Client: The target is a PapB/FocB family regulator of fimbrial expression from Escherichia coli, and the binder is a nanobody.

Target sequence: MCKDDTKCCPKINSNELYPGGVDEKHFLLLVSIAPIYSVNVYKSLRAYFVEGRSRRYICDNYKINNGYLTVSINKINNLHRSLIRILRYYV

Starting nanobody: QVQLVESGGGLVQAGGSLRLSCAASGITFSYMFGAWYRQDPGKQRALVARINLFGFAMYDDSVKGRFTISRDNAKNTVHLQMNSLKPEDTAVYYCNAFDISTVSEYWGQGTQVTVSS

Structure prediction before any mutation:
């Protein structure tokens, strides 16, 4: 899904998910299998991946420090990378 | 046609317990990311608890330790066990499901939970 651009957005085939580069349904699919135990962490990750908010904004507006936010972001990106490696065995 | 049917809401005194149930038809919860949301008057629905495919449960801080979300794949249901209820837990509770096989989201009609002092 592309906004205000005649060129379509890149497909999710890179090794890293960037801030604001994940649509809502994609994020929900990732969280459907990720070990996230706190609604606050979930909201922080959504703000980062879906809304494209800065780390500073997230730390200021949610009860999460930057170190823990980084760990949580890496958890999602590690899952993403694993899914990319597995995909060839299902297509 | 997918339907989510909630049950188990009602009136309870503070300190009491309720068990909310959400039964699905037209889909199976084994392929679903199940959740309970609440809605206070004049506010948007807020996520209370969510359980993923592997059974990882997340909770809002205000209910952690008091509420337990669970899934029964054999009965195709998701539950919210609500213990140590407080008046501030009063709200309409909605079952929500995200079906990963069709990438689709579904909502129940809501069930009222009222906790009296």
């Amino acid at each position: 899904m592309c906004k205000d651009d005649t060129k379509c957005c890149p497909k999710i085939n890179s090794n890293e998910l960037y801030p604001g580069g994940v649509d809502e349904k994609h994020f929900l699919l990732l969280v459907s299998i990720a070990p996230i135990y706190s609604v606050n962490v979930y909201k922080s990750l959504r703000a980062y991946f879906v809304e494209g908010r800065s780390r500073r904004y997230i730390c200021d507006n949610y009860k999460i420090n930057n170190g823990y936010l980084t760990v949580s972001i890496n958890k999602i990106n590690n899952l993403h990378r694993s899914l990319i490696r597995i995909l060839r065995y299902y297509v | 046609q997918v339907q989510l049917v909630e049950s188990g809401g009602g009136l309870v005194q503070a300190g009491g317990s309720l068990r909310l149930s959400c039964a699905a038809s037209g889909i199976t919860f084994s392929y679903m990311f199940g959740a309970w949301y609440r809605q206070d008057p004049g506010k948007q629905r807020a996520l209370v608890a969510r359980i993923n495919l592997f059974g990882f449960a997340m909770y809002d801080d205000s209910v952690k330790g008091r509420f337990t979300i669970s899934r029964d794949n054999a009965k195709n249901t998701v539950h919210l066990q609500m213990n140590s209820l407080k008046p501030e837990d009063t709200a309409v509770y909605y079952c929500n499901a995200f079906d990963i096989s069709t990438v689709s989201e579904y909502w129940g009609q809501g069930t009222q939970v009222t906790v009296s002092s």

Where is the site?

Consultant: It covers two helical stretches and the loop between them, from target Lys25 to Tyr42. Numbering is sequential along each chain, not an antibody scheme. All structures and outcomes here are computed, so real binding may differ.

Client: Binder Arg50 hydrogen-bonds to target Tyr42. Binder Phe54 touches target Ile33, Phe56 the target loop, and Val103 target Lys25. Does Arg50Lys + Phe54Val + Phe56Leu + Val103Pro weaken the interaction?

Consultant: Yes, it is predicted to, and no reliable pose emerges. Proline cannot donate a backbone hydrogen bond, but the blame could lie with any of these substitutions.

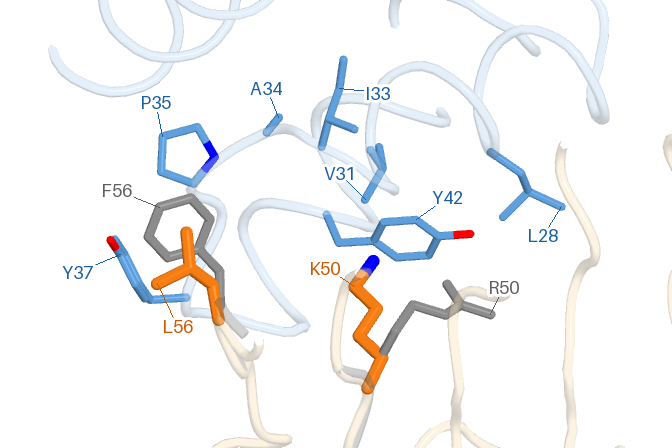
Phe56Leu and Arg50Lys overlaid on the earlier pose near target Pro35, Tyr37 and Tyr42, with old side chains gray, new ones orange and target residues blue. Throughout, dashed lines are the polar contacts of just the one model drawn; the text counts only contacts that most of the models share.

Client: At the same positions, does Arg50Lys + Phe54Tyr + Phe56Tyr + Val103Phe improve affinity?

Consultant: No, predicted affinity drops sharply, again without a trustworthy pose. The added hydroxyls and bulk may fit poorly.

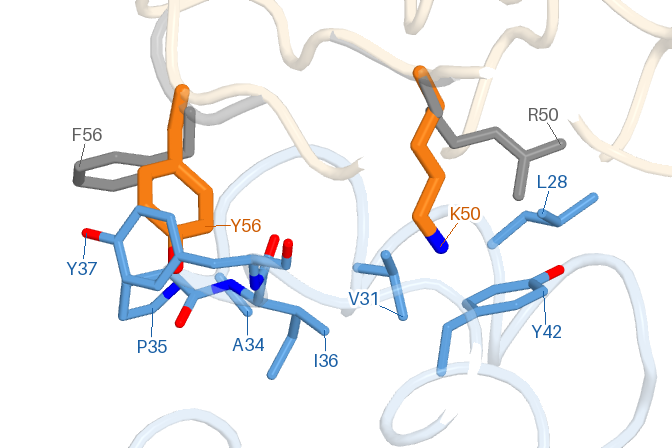
Phe56Tyr and Arg50Lys overlaid on the earlier pose near target Pro35, Tyr37 and Tyr42.

Client: Is Phe54Tyr alone, against target Ile33, favourable?

Consultant: No, it is predicted to be unfavourable, and the pose is uncertain. Isoleucine's side chain offers a hydroxyl no partner, which may be why.

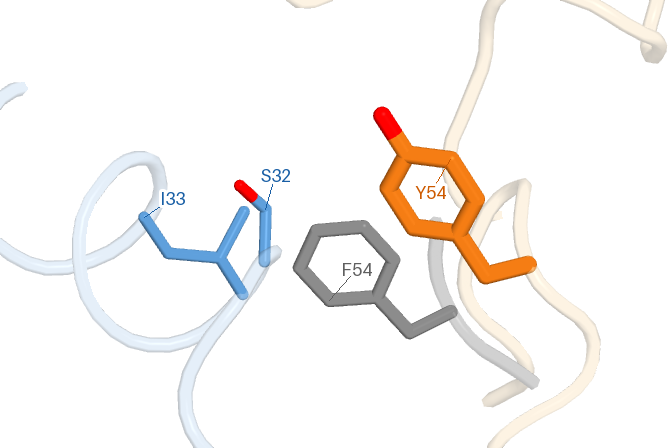
Phe54Tyr beside target Ser32 and Ile33.

Client: Phe33, in the binder's CDR1, rests on target Leu28 and Ser32. Does Phe33Leu help or hurt?

Consultant: It helps in the prediction, giving the best design so far. Leucine keeps those contacts and adds target Val31, though CDR2 loses some contact nearby. A branched chain probably fits this helix better than a flat ring.

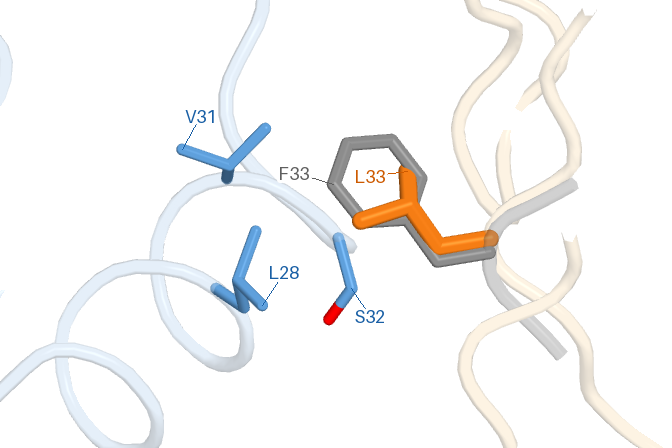
Phe33Leu beside target Leu28, Val31 and Ser32.

Client: With Leu33 kept, binder Phe54, Phe56 and Val103 still meet target Ile33, the loop and Lys25, respectively. Does Phe54Leu + Phe56Tyr + Val103Leu weaken binding?

Consultant: Yes, greatly, in the prediction, with no dependable pose. Even conservative substitutions can disrupt a fit when combined.

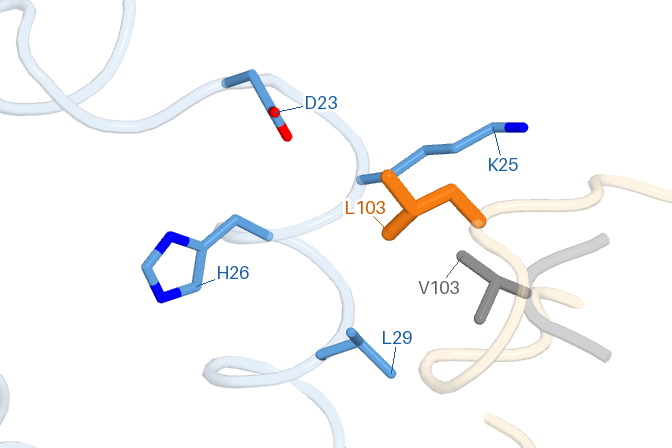
Val103Leu overlaid on the earlier pose near target Lys25, His26 and Leu29.

Client: Binder Leu53 lies on target Ser32 with a backbone hydrogen bond, and Phe98 on target Leu28 and Leu29. Does changing them along with the loop and Lys25 contacts, in Leu53Glu + Phe56Leu + Phe98Met + Val103Ala, improve affinity?

Consultant: No, modelled affinity drops. Binder Glu53 and Ala103 lose steady contact, Leu56 keeps only target Tyr37, and Met98 only target Leu28. A new hydrogen bond from binder Asp61 to target Ser38 apparently cannot offset the thinner packing.

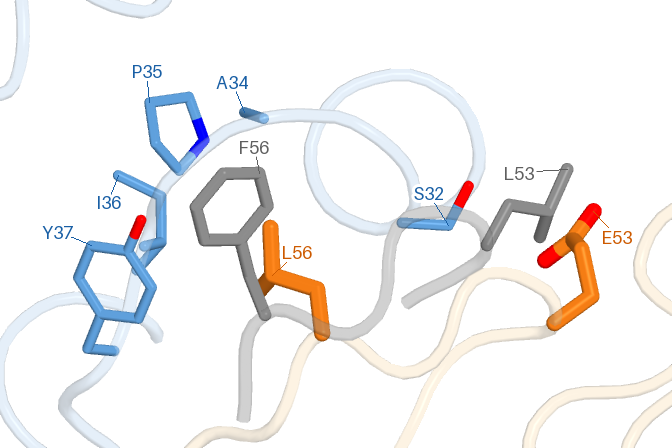
Phe56Leu and Leu53Glu near target Ser32, Pro35 and Tyr37.

Client: Binder Tyr59 pairs its backbone with that of target Val39. Is Arg50Lys + Tyr59Phe + Phe98Tyr + Val103Phe, which also alters contacts with target Tyr42, Leu28, Leu29 and Lys25, favourable?

Consultant: No, it is predicted to be very unfavourable and gives no credible pose. Phenylalanine could make the same backbone bond, so the cause is unclear.

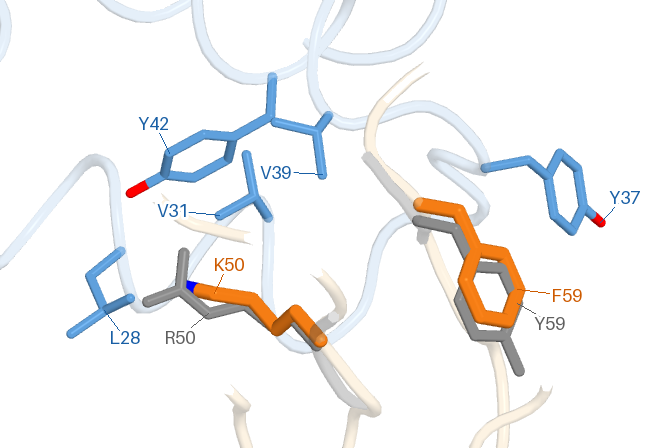
Tyr59Phe and Arg50Lys near target Tyr37, Val39 and Tyr42.

Client: Does Arg50Phe alone, at the hydrogen bond to target Tyr42, help or hurt?

Consultant: It is expected to hurt. The bond goes, and the ring settles on target Val31 while binder Leu33 loses that contact, suggesting they compete for space.

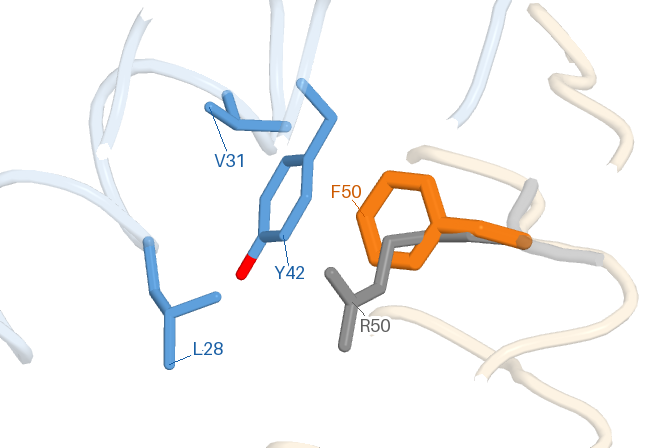
Arg50Phe near target Leu28, Val31 and Tyr42.

Client: Binder Leu33 spans target Leu28, Val31 and Ser32. Does Leu33Val weaken the interaction?

Consultant: Yes, it is predicted to. Valine touches only Ser32 of those, so it is probably too short.

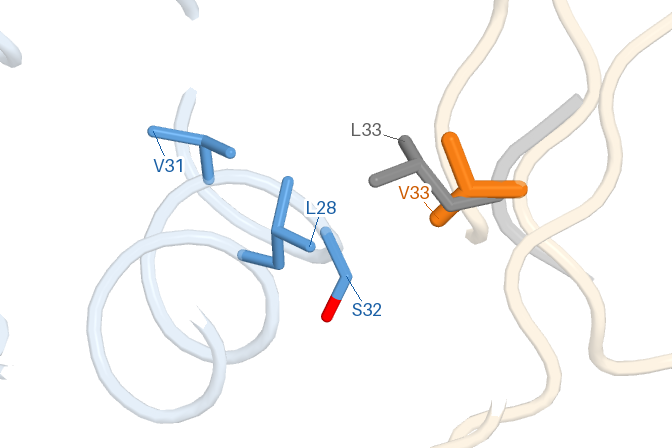
Leu33Val beside target Leu28, Val31 and Ser32.

Client: Binder Asn52 hydrogen-bonds to the backbone of target Ala34, and Met58 lies along target Ile36 to Val39 and Tyr42. Does Asn52Asp + Leu53Tyr + Phe56Tyr + Met58Gln, also changing neighbours of target Ser32 and Pro35, improve affinity?

Consultant: No, computed affinity falls steeply, and the pose is unreliable. Aspartate lacks asparagine's hydrogen-bond donor and glutamine is more polar than methionine, but neither effect is isolated.

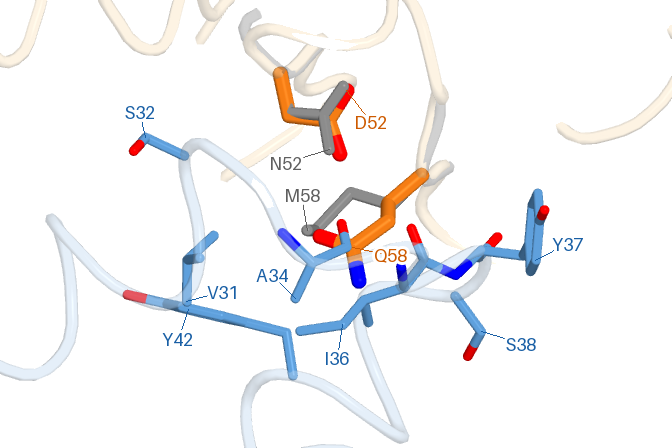
Met58Gln and Asn52Asp overlaid on the earlier pose near target Ala34, Ile36 and Tyr42.

Client: Is Leu33Thr + Arg50Ile + Met58Lys favourable? The old residues meet the target's Leu28 helix, Tyr42 and loop, respectively.

Consultant: No, the prediction is strongly unfavourable, with no convincing pose. Making two hydrophobic contacts polar or charged may explain it.

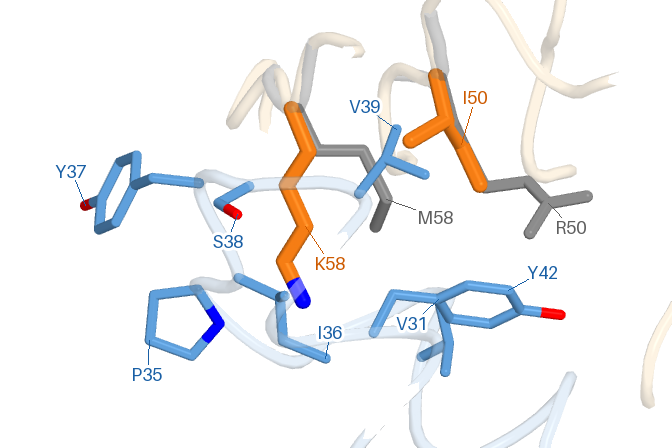
Met58Lys and Arg50Ile overlaid on the earlier pose near target Ile36, Val39 and Tyr42.

Client: Binder Ala57 only grazes target Ile36 and Tyr37. Does Ala57His help or hurt?

Consultant: Neither, in the prediction, so alanine stays. Histidine makes equally little contact, suggesting the side chain points away.

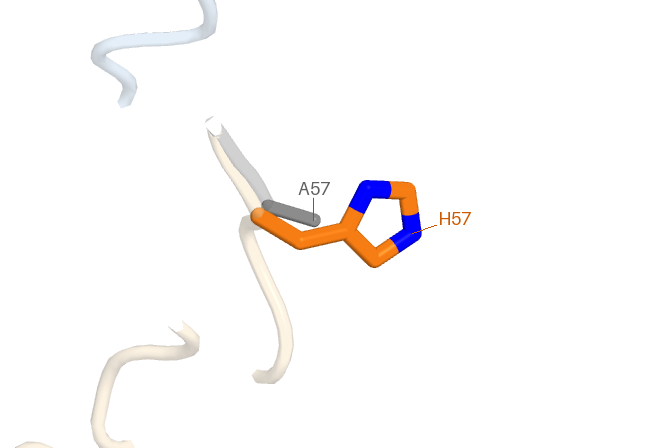
Ala57His, with no target residue close enough to draw.

Client: Binder Thr28 and Tyr31 make no lasting contact, while Phe98 covers target Leu28 and Leu29. Does Thr28Ser + Tyr31Asp + Phe98Leu weaken the interaction?

Consultant: No, the modelled interaction tightens, making this the best design so far. Binder Ser28 and Asp31 stay clear, and Leu98 touches only target Leu28. Binder Asn52, Phe56 and Ile100 gain contacts with target Val31, Ala34 and Ser32, respectively, while the Arg50 hydrogen bond and some packing go. The binder may settle differently, though no single substitution can be credited.

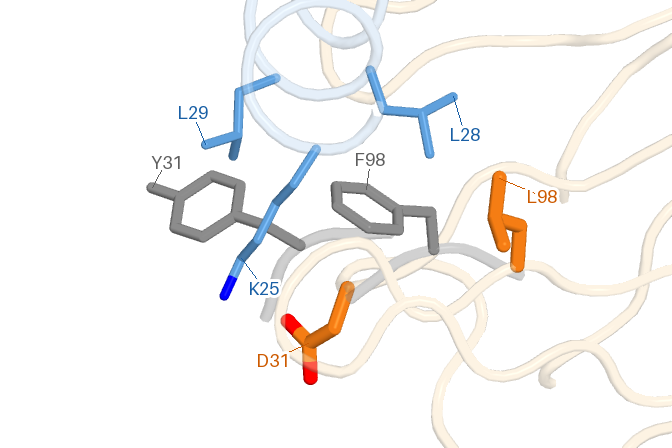
Phe98Leu and Tyr31Asp near target Lys25, Leu28 and Leu29.

Client: In that design, binder Leu53, Phe54 and Phe56 cover target Ser32 through the loop, and Ser101 makes a backbone hydrogen bond with target Lys25. Does Leu53Gly + Phe54Pro + Phe56Trp + Ser101Ile improve affinity?

Consultant: No, predicted affinity drops heavily. Binder Pro54 and Trp56 keep their partners, but Gly53 retains only its backbone bond and Ile101 loses contact. Glycine and proline may also unsettle the CDR2 turn.

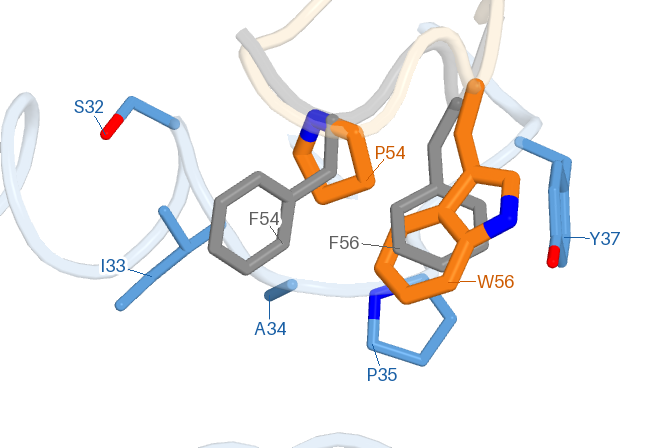
Phe56Trp and Phe54Pro near target Ile33, Pro35 and Tyr37.

Client: Binder Val103 now sits on target Lys25 and Leu28. Is Val103Trp favourable?

Consultant: No, it is computed to be unfavourable. Tryptophan also reaches target Leu29, but binder Ile100 leaves target Ser32 and the Ser101 bond goes. The bulk probably displaces CDR3.

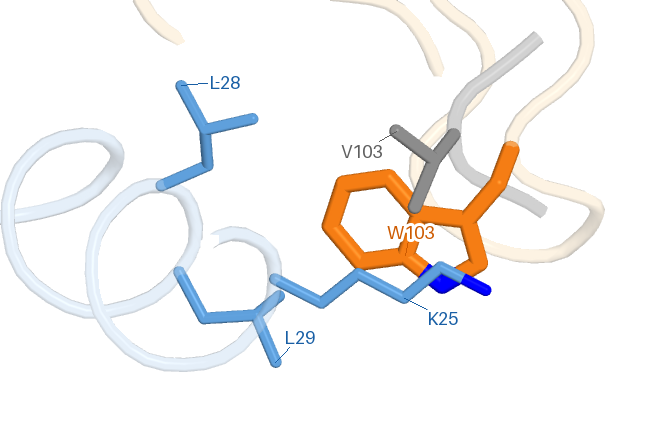
Val103Trp beside target Lys25, Leu28 and Leu29.

Client: Does Met58Glu alone, against the target's loop, Val39 and Tyr42, help or hurt?

Consultant: It hurts badly in the prediction, leaving no reliable pose. Burying a charge on this largely hydrophobic patch is probably costly, which also fits the lysine variant.

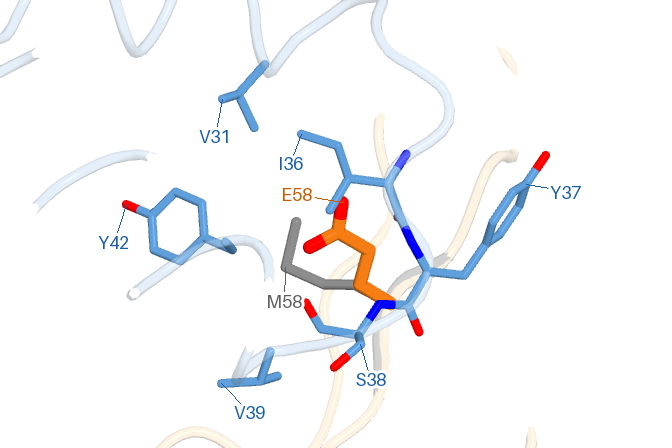
Met58Glu overlaid on the earlier pose near target Ile36, Val39 and Tyr42.

Client: Binder Phe54 touches target Ile33, and Ala57 skims the loop. Binder Leu98 meets target Leu28, and Ile100 target Leu29 and Ser32. Does Phe54Val + Ala57Leu + Leu98Met + Ile100Met weaken the interaction?

Consultant: No, it is predicted to tighten, and this becomes the best design so far. Binder Met100 adds target Leu28 and the other three keep their partners, though the Ser101 bond goes. Flexible methionines may mould to the target's leucines, but the credit cannot be divided. Val54 and Met98 each appear in an earlier variant that fares worse, so a group's result says little about each member.

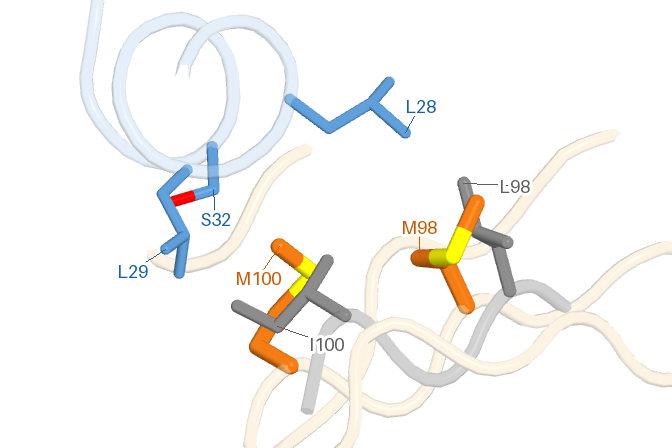
Ile100Met and Leu98Met near target Leu28, Leu29 and Ser32.

Client: There, binder Leu57 skims the target loop and Tyr59 pairs backbones with target Tyr37 and Val39. Binder Thr102 brushes target Lys25, and Val103 lies on it and Leu28. Does Leu57Tyr + Tyr59Gln + Thr102Arg + Val103Lys improve affinity?

Consultant: No, expected affinity falls sharply, and the pose is doubtful. The new positive charges may repel target Lys25.

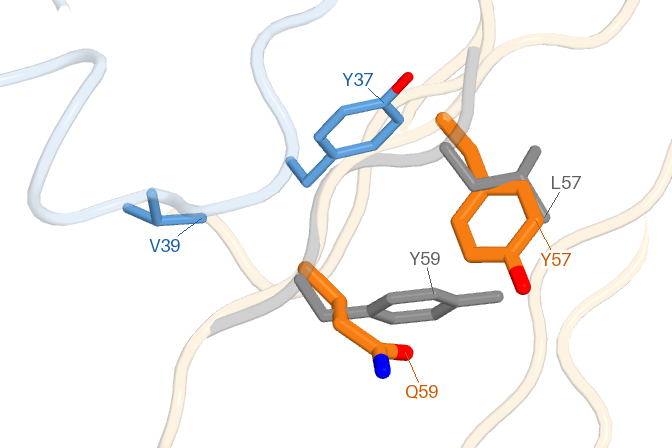
Tyr59Gln and Leu57Tyr overlaid on the earlier pose near target Tyr37 and Val39.

Client: Which design is best overall?

Consultant: The one carrying Thr28Ser + Tyr31Asp + Phe33Leu + Phe54Val + Ala57Leu + Phe98Met + Ile100Met. It is predicted to bind far better than the start, with a confidently modelled interface.

Its sequence is: QVQLVESGGGLVQAGGSLRLSCAASGISFSDMLGAWYRQDPGKQRALVARINLVGFLMYDDSVKGRFTISRDNAKNTVHLQMNSLKPEDTAVYYCNAMDMSTVSEYWGQGTQVTVSS

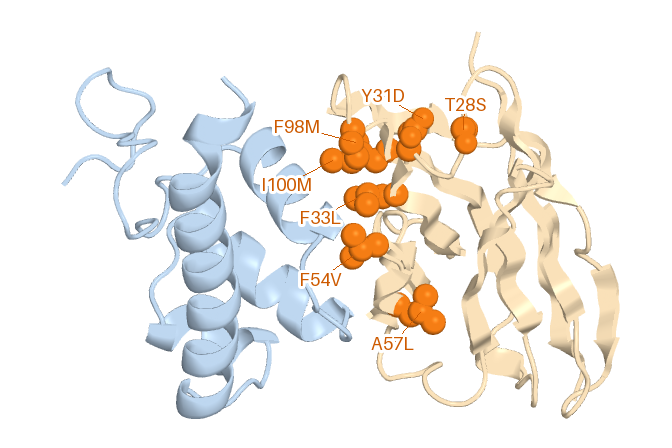
The final complex, with the target pale blue, the binder pale orange and side chains that differ from the start as orange spheres.

Client: What does this target want from a binder?

Consultant: The predictions favour hydrophobic packing around backbone hydrogen bonds. In CDR2, Asn52 and Leu53 bond to the target backbone around Ser32, and Tyr59 to that of target Tyr37 and Val39. Binder Met58 and Phe56 cover the loop, and every variant replacing either fares worse, though only Met58Glu is tested alone. Framework Leu47 and Asp60 rest on target Val39.

On the helix, the predictions favour medium-sized nonpolar side chains: leucine at binder position 33, with valine at 54 and 103 and methionine at 98 and 100 in the best combination. Position 57 is tolerant. They argue against charge at 58, tyrosine at 54, phenylalanine at 50, a shorter side chain at 33 and tryptophan at 103.